The target is a PIN domain-containing protein from Burkholderiaceae.

Target sequence: MKALPTISKPVVLPDASVWFSAYAFGWGYRAFSIPAEVLREQLGAADTTRSQLALAFELGRKRISLSIEKCSSADAGERIALRTLDV

Starting nanobody, numbered sequentially along the chain: QVQLVESGGGLVQAGGSLRLSCAASGFTLSNYIIAWFRRAPGKEREFVAYIVVSDGRTEYTDSVKGRFTISRDHAKNTVSLQMNSLRPEDTAVYYCAKAGLRRYKPKYYWGQGTRVTVSA

Structure prediction before any mutation:
Amino acid sequence: MKALPTISKPVVLPDASVWFSAYAFGWGYRAFSIPAEVLREQLGAADTTRSQLALAFELGRKRISLSIEKCSSADAGERIALRTLDV
Amino acid sequence: QVQLVESGGGLVQAGGSLRLSCAASGFTLSNYIIAWFRRAPGKEREFVAYIVVSDGRTEYTDSVKGRFTISRDHAKNTVSLQMNSLRPEDTAVYYCAKAGLRRYKPKYYWGQGTRVTVSA
């Protein structure tokens, strides 16, 4: 499959992690989280405020899509923590 | 040439309102994130708000939330910032910017700025 997963709107949690889900036909529906330090270190968030984490997520959507495209279904049903966006 | 031009700044009394506009020429805003920043005298630029132009999603810095509204107009190829309940601390030069990435960090492509002065 060549289509990248469609990524939902981000939800910034009180612990500054960012939750989202993604869907693609044939790939399915999966839930993810990105820790604040990944958003800061790999997507350049200026700080851990909600607006800056959301902005980094929005600017980084393509990289996030590419990172999750190769995820297997082995973690079905549970939210997958992305400890890095490097694949 | 690609440009962003801000307009709508001026002098206003505290409690008043202004509407800033950011017009794009040479490109269509619809595929971009457009942000407003401001620079008060003696301070560095600070984030105010952004809009994902394609679908209208927005975020605001806490100090302006509930008072400022960022919006888009696809037909006019503009983004606007409606500023209500203005306070003297809102005095700044306001910049619109196209937000992008370079080497995994935000990179902003700035307009010229429009000056807003809020008197007591």

Every structure and binding effect described here is predicted by computation, not measured.

Problem: What does Y104R, in the binder's CDR3 loop, do?

Solution: Predicted affinity increases, and this candidate becomes the current lead. Both tyrosine and arginine rest against target R63. The swap brings two positive charges together, which is normally unfavorable, so the contacts do not explain the gain.

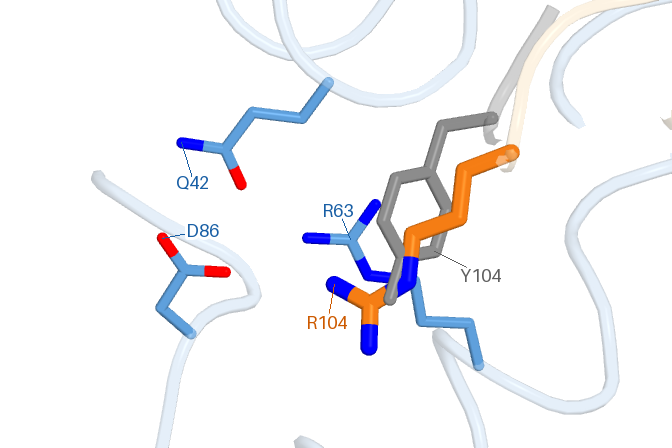
Y104R with target Q42, R63 and D86, showing the old side chain in gray, the new one in orange and target residues in blue. Only one of the repeated predictions is pictured each time, with dashes for its possible hydrogen bonds; some don't hold up in repeat predictions, and the text doesn't count them.

Problem: What happens when Y50F removes a hydroxyl from CDR2?

Solution: Predicted affinity is about the same, so the swap is not kept. Phenylalanine loses tyrosine's hydrogen bond to the backbone of target A54 but still covers A54, L55 and E58 on a target helix. The ring seems to matter more than its hydroxyl.

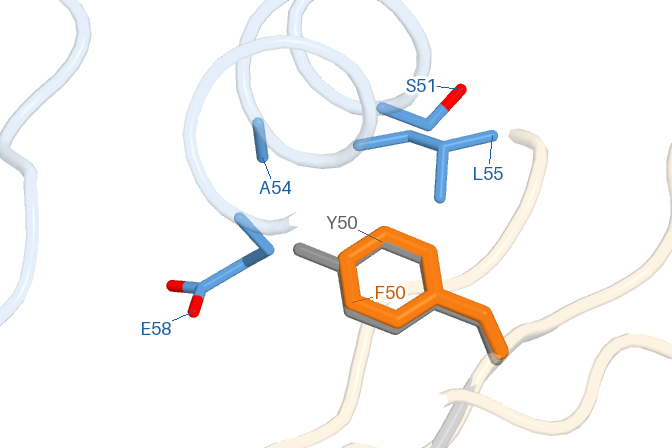
Y50F with target S51, A54, L55 and E58.

Problem: How does G100E, which adds an acid to CDR3, fare?

Solution: It is predicted to stabilize the complex and joins the current lead. Like glycine, the glutamate only grazes target L59, but contacts shift around it. Binder L101 gains target L43, while binder R104 trades packing on target R63 for Q42 and a backbone hydrogen bond with G44. Binder I33 and A99 lose their packing on target L55 and L59, respectively. Replacing a flexible glycine may favor a better-fitting loop shape.

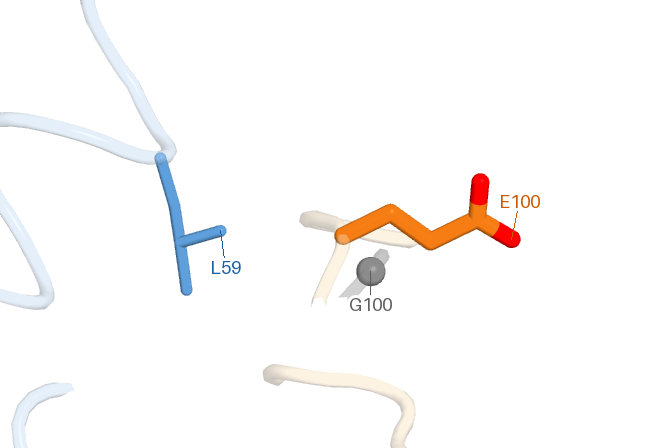
G100E with target L59.

Problem: What if R104Y now restores the original tyrosine?

Solution: Predicted affinity holds steady, and R104 stays. Tyrosine keeps the contacts with target Q42 and G44. It gives up arginine's salt bridge to target D86 but also avoids repulsion from R63, and these effects may cancel.

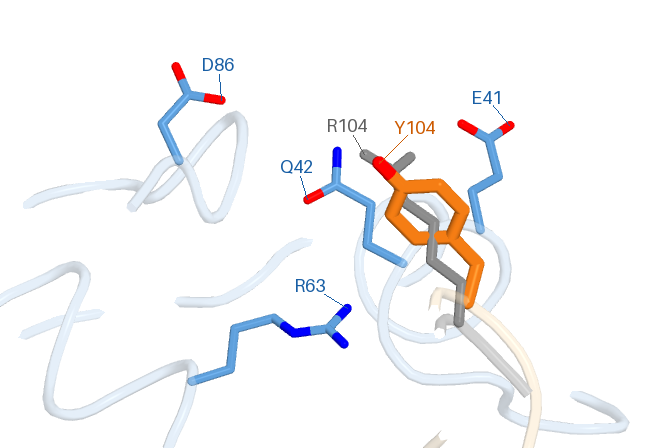
R104Y with target E41, Q42, R63 and D86.

Problem: What comes of Y50I/R104F, with hydrophobic swaps in CDR2 and CDR3?

Solution: Predicted affinity decreases sharply, and the candidate has no reliable modelled placement. Isoleucine removes the ring lying on target A54, L55 and E58, while phenylalanine cannot form the salt bridge to target D86. Either loss could contribute.

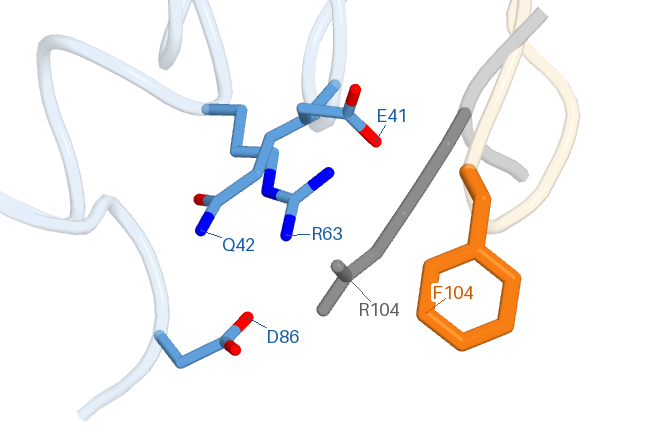
R104F with target E41, Q42, R63 and D86.

Problem: How does the complex respond to E59W in CDR2?

Solution: The swap is predicted to destabilize it greatly. Binder E59 forms a salt bridge with target R50 and touches A54, whereas with tryptophan the binding geometry is uncertain. Lost charge pairing and added bulk are both plausible causes.

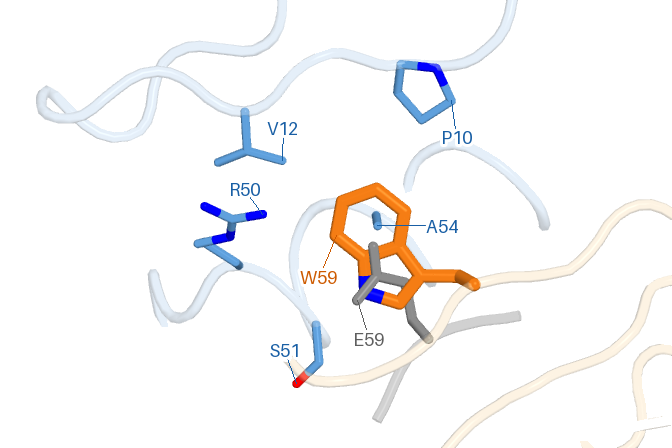
E59W with target R50, S51 and A54.

Problem: What does the CDR2 pair Y50H/E59Y do?

Solution: Predicted affinity falls steeply, leaving no trustworthy arrangement to inspect. Histidine offers the target helix a smaller, more polar ring, and tyrosine lacks the charge that pairs with target R50. Their effects cannot be separated here.

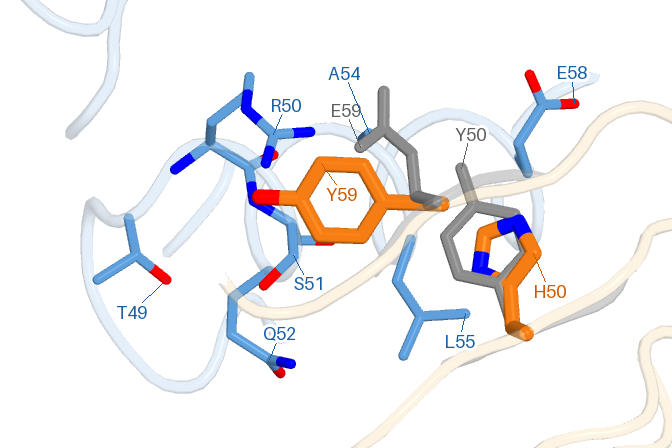
Y50H/E59Y laid onto the earlier design's pose, with target R50, A54, L55 and E58.

Problem: What about Y50W/R57K, also in CDR2?

Solution: A large decrease in predicted affinity follows. Lysine preserves arginine's salt bridge to target E58, and tryptophan keeps the helix packing while adding a hydrogen bond to the backbone of target S51. Their neighbors gain some contacts but lose others: binder F47 with target Q52, binder E59 with target A54, and binder Y60's backbone hydrogen bond to target R50. The larger ring may shift how the binder sits.

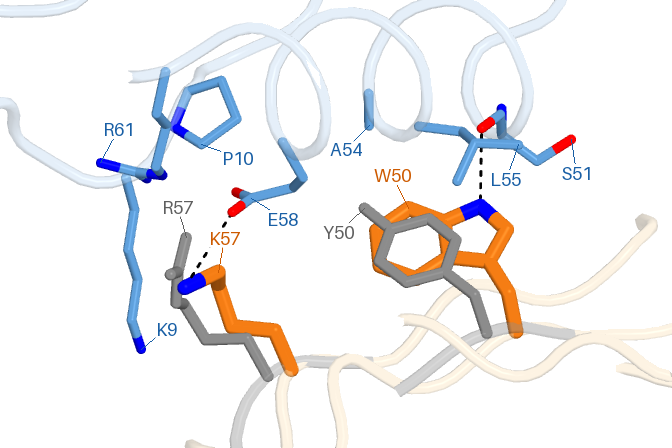
Y50W/R57K with target K9, S51, A54, L55, E58 and R61.

Problem: How does S54D/A99Y, spanning CDR2 and CDR3, compare?

Solution: It is predicted to destabilize the complex severely, and no dependable structure emerges. In the current lead, binder S54 has no persistent target contact and A99 just brushes target L59. Tyrosine might crowd that spot, though the new aspartate could also be responsible.

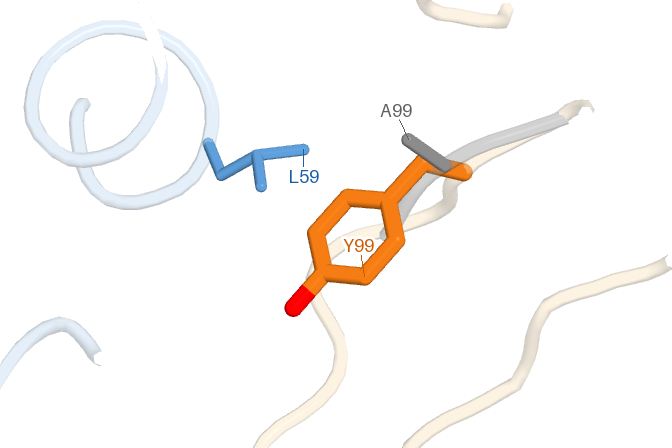
A99Y laid onto the earlier design's pose, with target L59.

Problem: What happens when R57D reverses a charge in CDR2?

Solution: Predicted affinity is essentially unchanged, and the current lead stands. Arginine pairs with target E58 but sits near positive R61. Aspartate pairs with target K9 but sits near negative E58. This mixed patch seems to offer either charge a similar bargain.

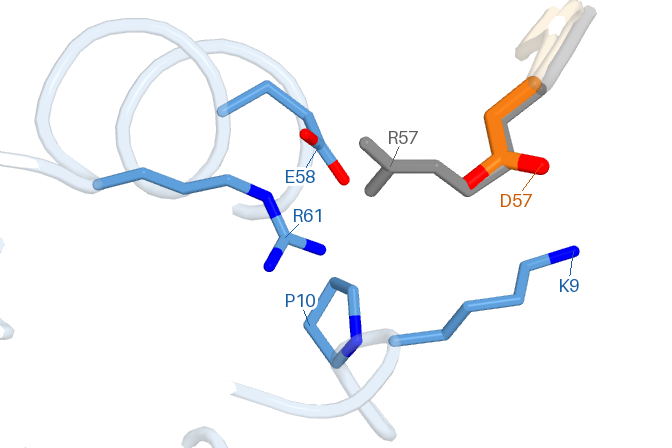
R57D with target K9, E58 and R61.

Problem: What follows when Y50I/L101V shrinks two side chains?

Solution: Predicted affinity drops a long way, and the binder cannot be placed with confidence. The candidate loses the CDR2 ring on the target helix and shortens the CDR3 leucine that reaches target L43 and L59. Both swaps could loosen hydrophobic packing.

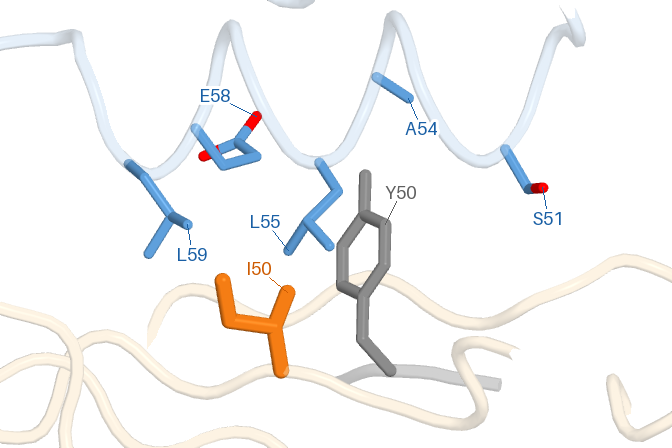
Y50I with target A54, L55, E58 and L59.

Problem: What does Y50W do alone?

Solution: Predicted affinity decreases, though less than with Y50W/R57K. The hydrogen bond to target S51 reappears, and binder F47, E59 and Y60 lose the same contacts as before. Tryptophan alone therefore produces those losses, suggesting it is too large for this site.

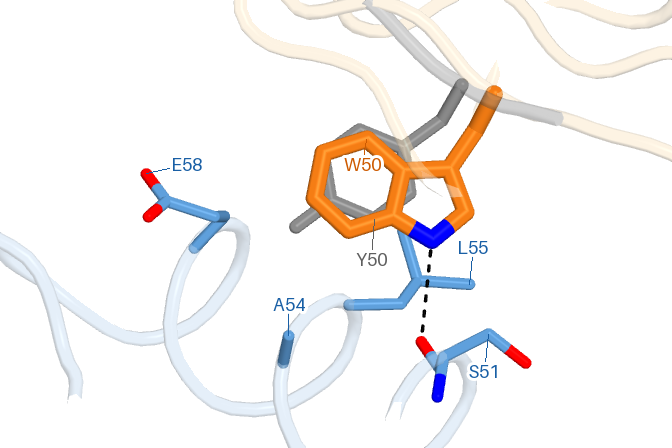
Y50W with target S51, A54, L55 and E58.

Problem: How does the aliphatic pair Y50L/R104I fare?

Solution: The complex is predicted to be much less stable, with its geometry unresolved. Leucine lacks tyrosine's flat face for the target helix, and isoleucine has no charge for target D86. Every candidate with an aliphatic residue at binder position 50 has done badly, though always alongside a second swap.

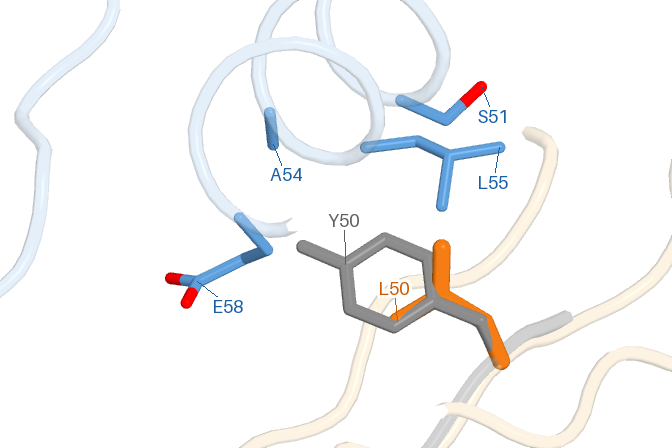
Y50L laid onto the earlier design's pose, with target S51, A54, L55 and E58.

Problem: What is the effect of Y108N, late in CDR3?

Solution: Predicted affinity decreases greatly, and no convincing binding mode remains. Binder Y108 only skims target L55, so direct contact does not explain the loss. The ring may instead support the shape of CDR3.

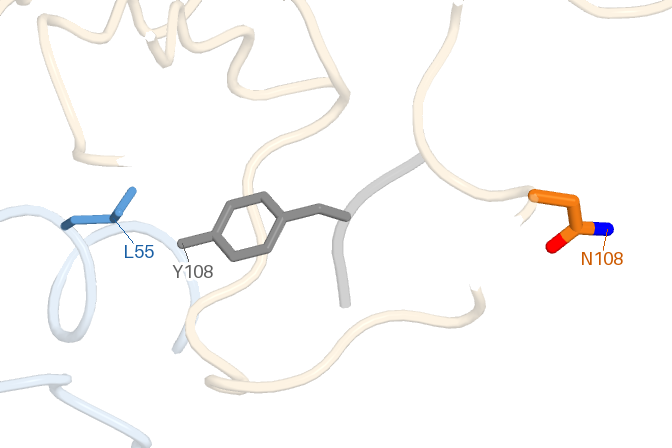
Y108N laid onto the earlier design's pose, with target L55.

Problem: What does Y50F/R103G do across CDR2 and CDR3?

Solution: Predicted affinity increases, and both swaps enter the current lead. Phenylalanine retains the packing on target A54, L55 and E58. Binder R103 hardly reaches target R63, whereas glycine makes a backbone hydrogen bond to it. Binder L101 also gains contact with R63, and binder R104's charge is no longer close to it. Y50F was neutral earlier, which points toward the glycine, but R103G is not tested alone.

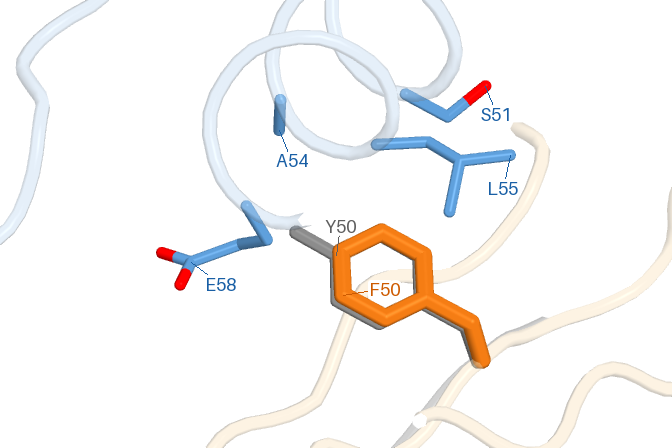
Y50F with target S51, A54, L55 and E58.

Problem: What if R57S/T58S puts two serines into CDR2?

Solution: The pair is predicted to stabilize the complex and is carried forward. Binder position 57 loses both its salt bridge to target E58 and its proximity to positive R61, and now just grazes K9. Binder position 58 makes no lasting contact either way. Binder E59 gains packing on target R50, while binder F47 loses target Q52. Less repulsion or a snugger fit at R50 may help, but neither swap can take sole credit.

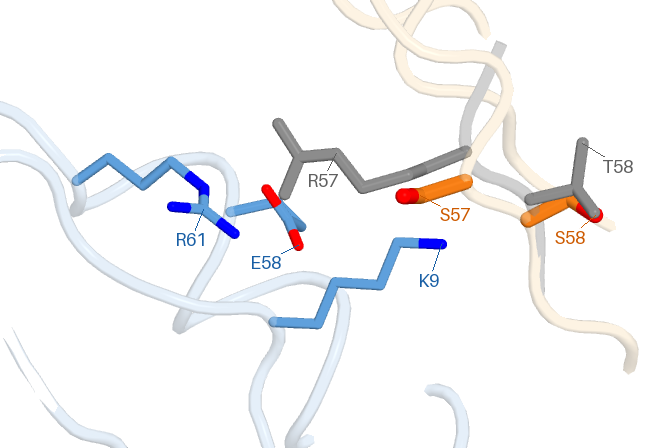
R57S/T58S with target K9, E58 and R61.

Problem: How does Y108H, a change of ring in CDR3, turn out?

Solution: Predicted affinity decreases sharply, so tyrosine stays. Histidine loses the glancing contact with target L55. Target R50 gains a salt bridge to binder D62 but loses its packing with binder E59. As with asparagine, an indirect structural effect seems likely.

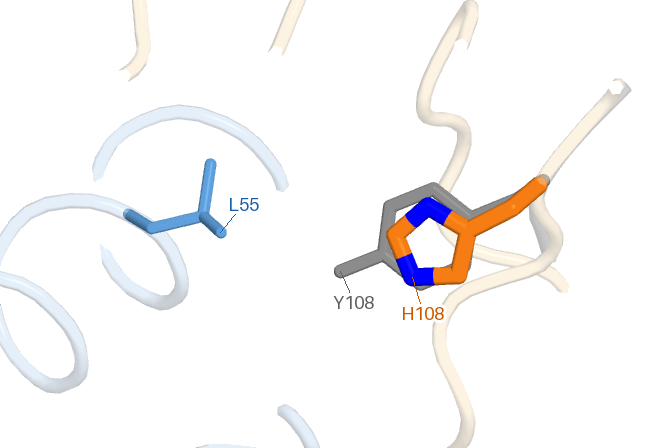
Y108H with target L55.

The best candidate carries Y50F/R57S/T58S/G100E/R103G/Y104R, with a confidently modelled interface and far higher predicted affinity than the start.

Final sequence: QVQLVESGGGLVQAGGSLRLSCAASGFTLSNYIIAWFRRAPGKEREFVAFIVVSDGSSEYTDSVKGRFTISRDHAKNTVSLQMNSLRPEDTAVYYCAKAELRGRKPKYYWGQGTRVTVSA

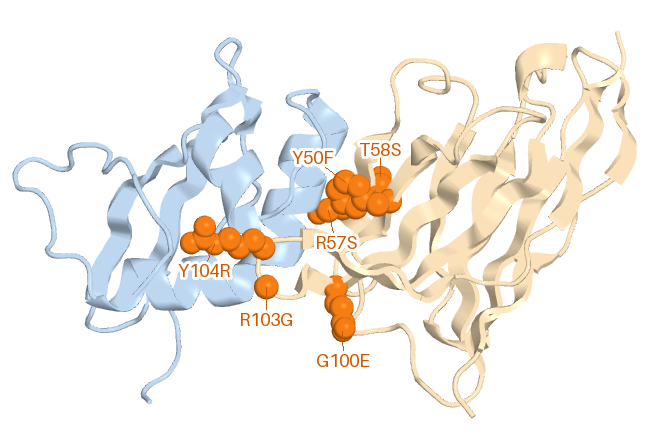
The final complex, with the target in pale blue, the binder in pale orange and side chains that differ from the start as orange spheres.

Against this target, the predictions favor covering the helical surface from target R50 to L59 with binder I33, F47, V52 and a phenylalanine or tyrosine at position 50. Binder E59 supplies the acid for target R50. In CDR3, they favor L101 against target L43, L59 and R63, P106 against target G44, and backbone hydrogen bonds from positions 103 and 104. Glutamate at 100 and probably glycine at 103 suit that arrangement. Binder R104 reaches target D86, although tyrosine does about as well when compared alongside E100. Position 57 needs no salt bridge, and serines at 57 and 58 are favored together.

The predictions argue against tryptophan at binder position 50, large aromatics in place of E59, and asparagine or histidine in place of Y108. On the less direct evidence of paired swaps, they also discourage aliphatic residues or histidine at 50, bulk at 99 and a shorter side chain at 101.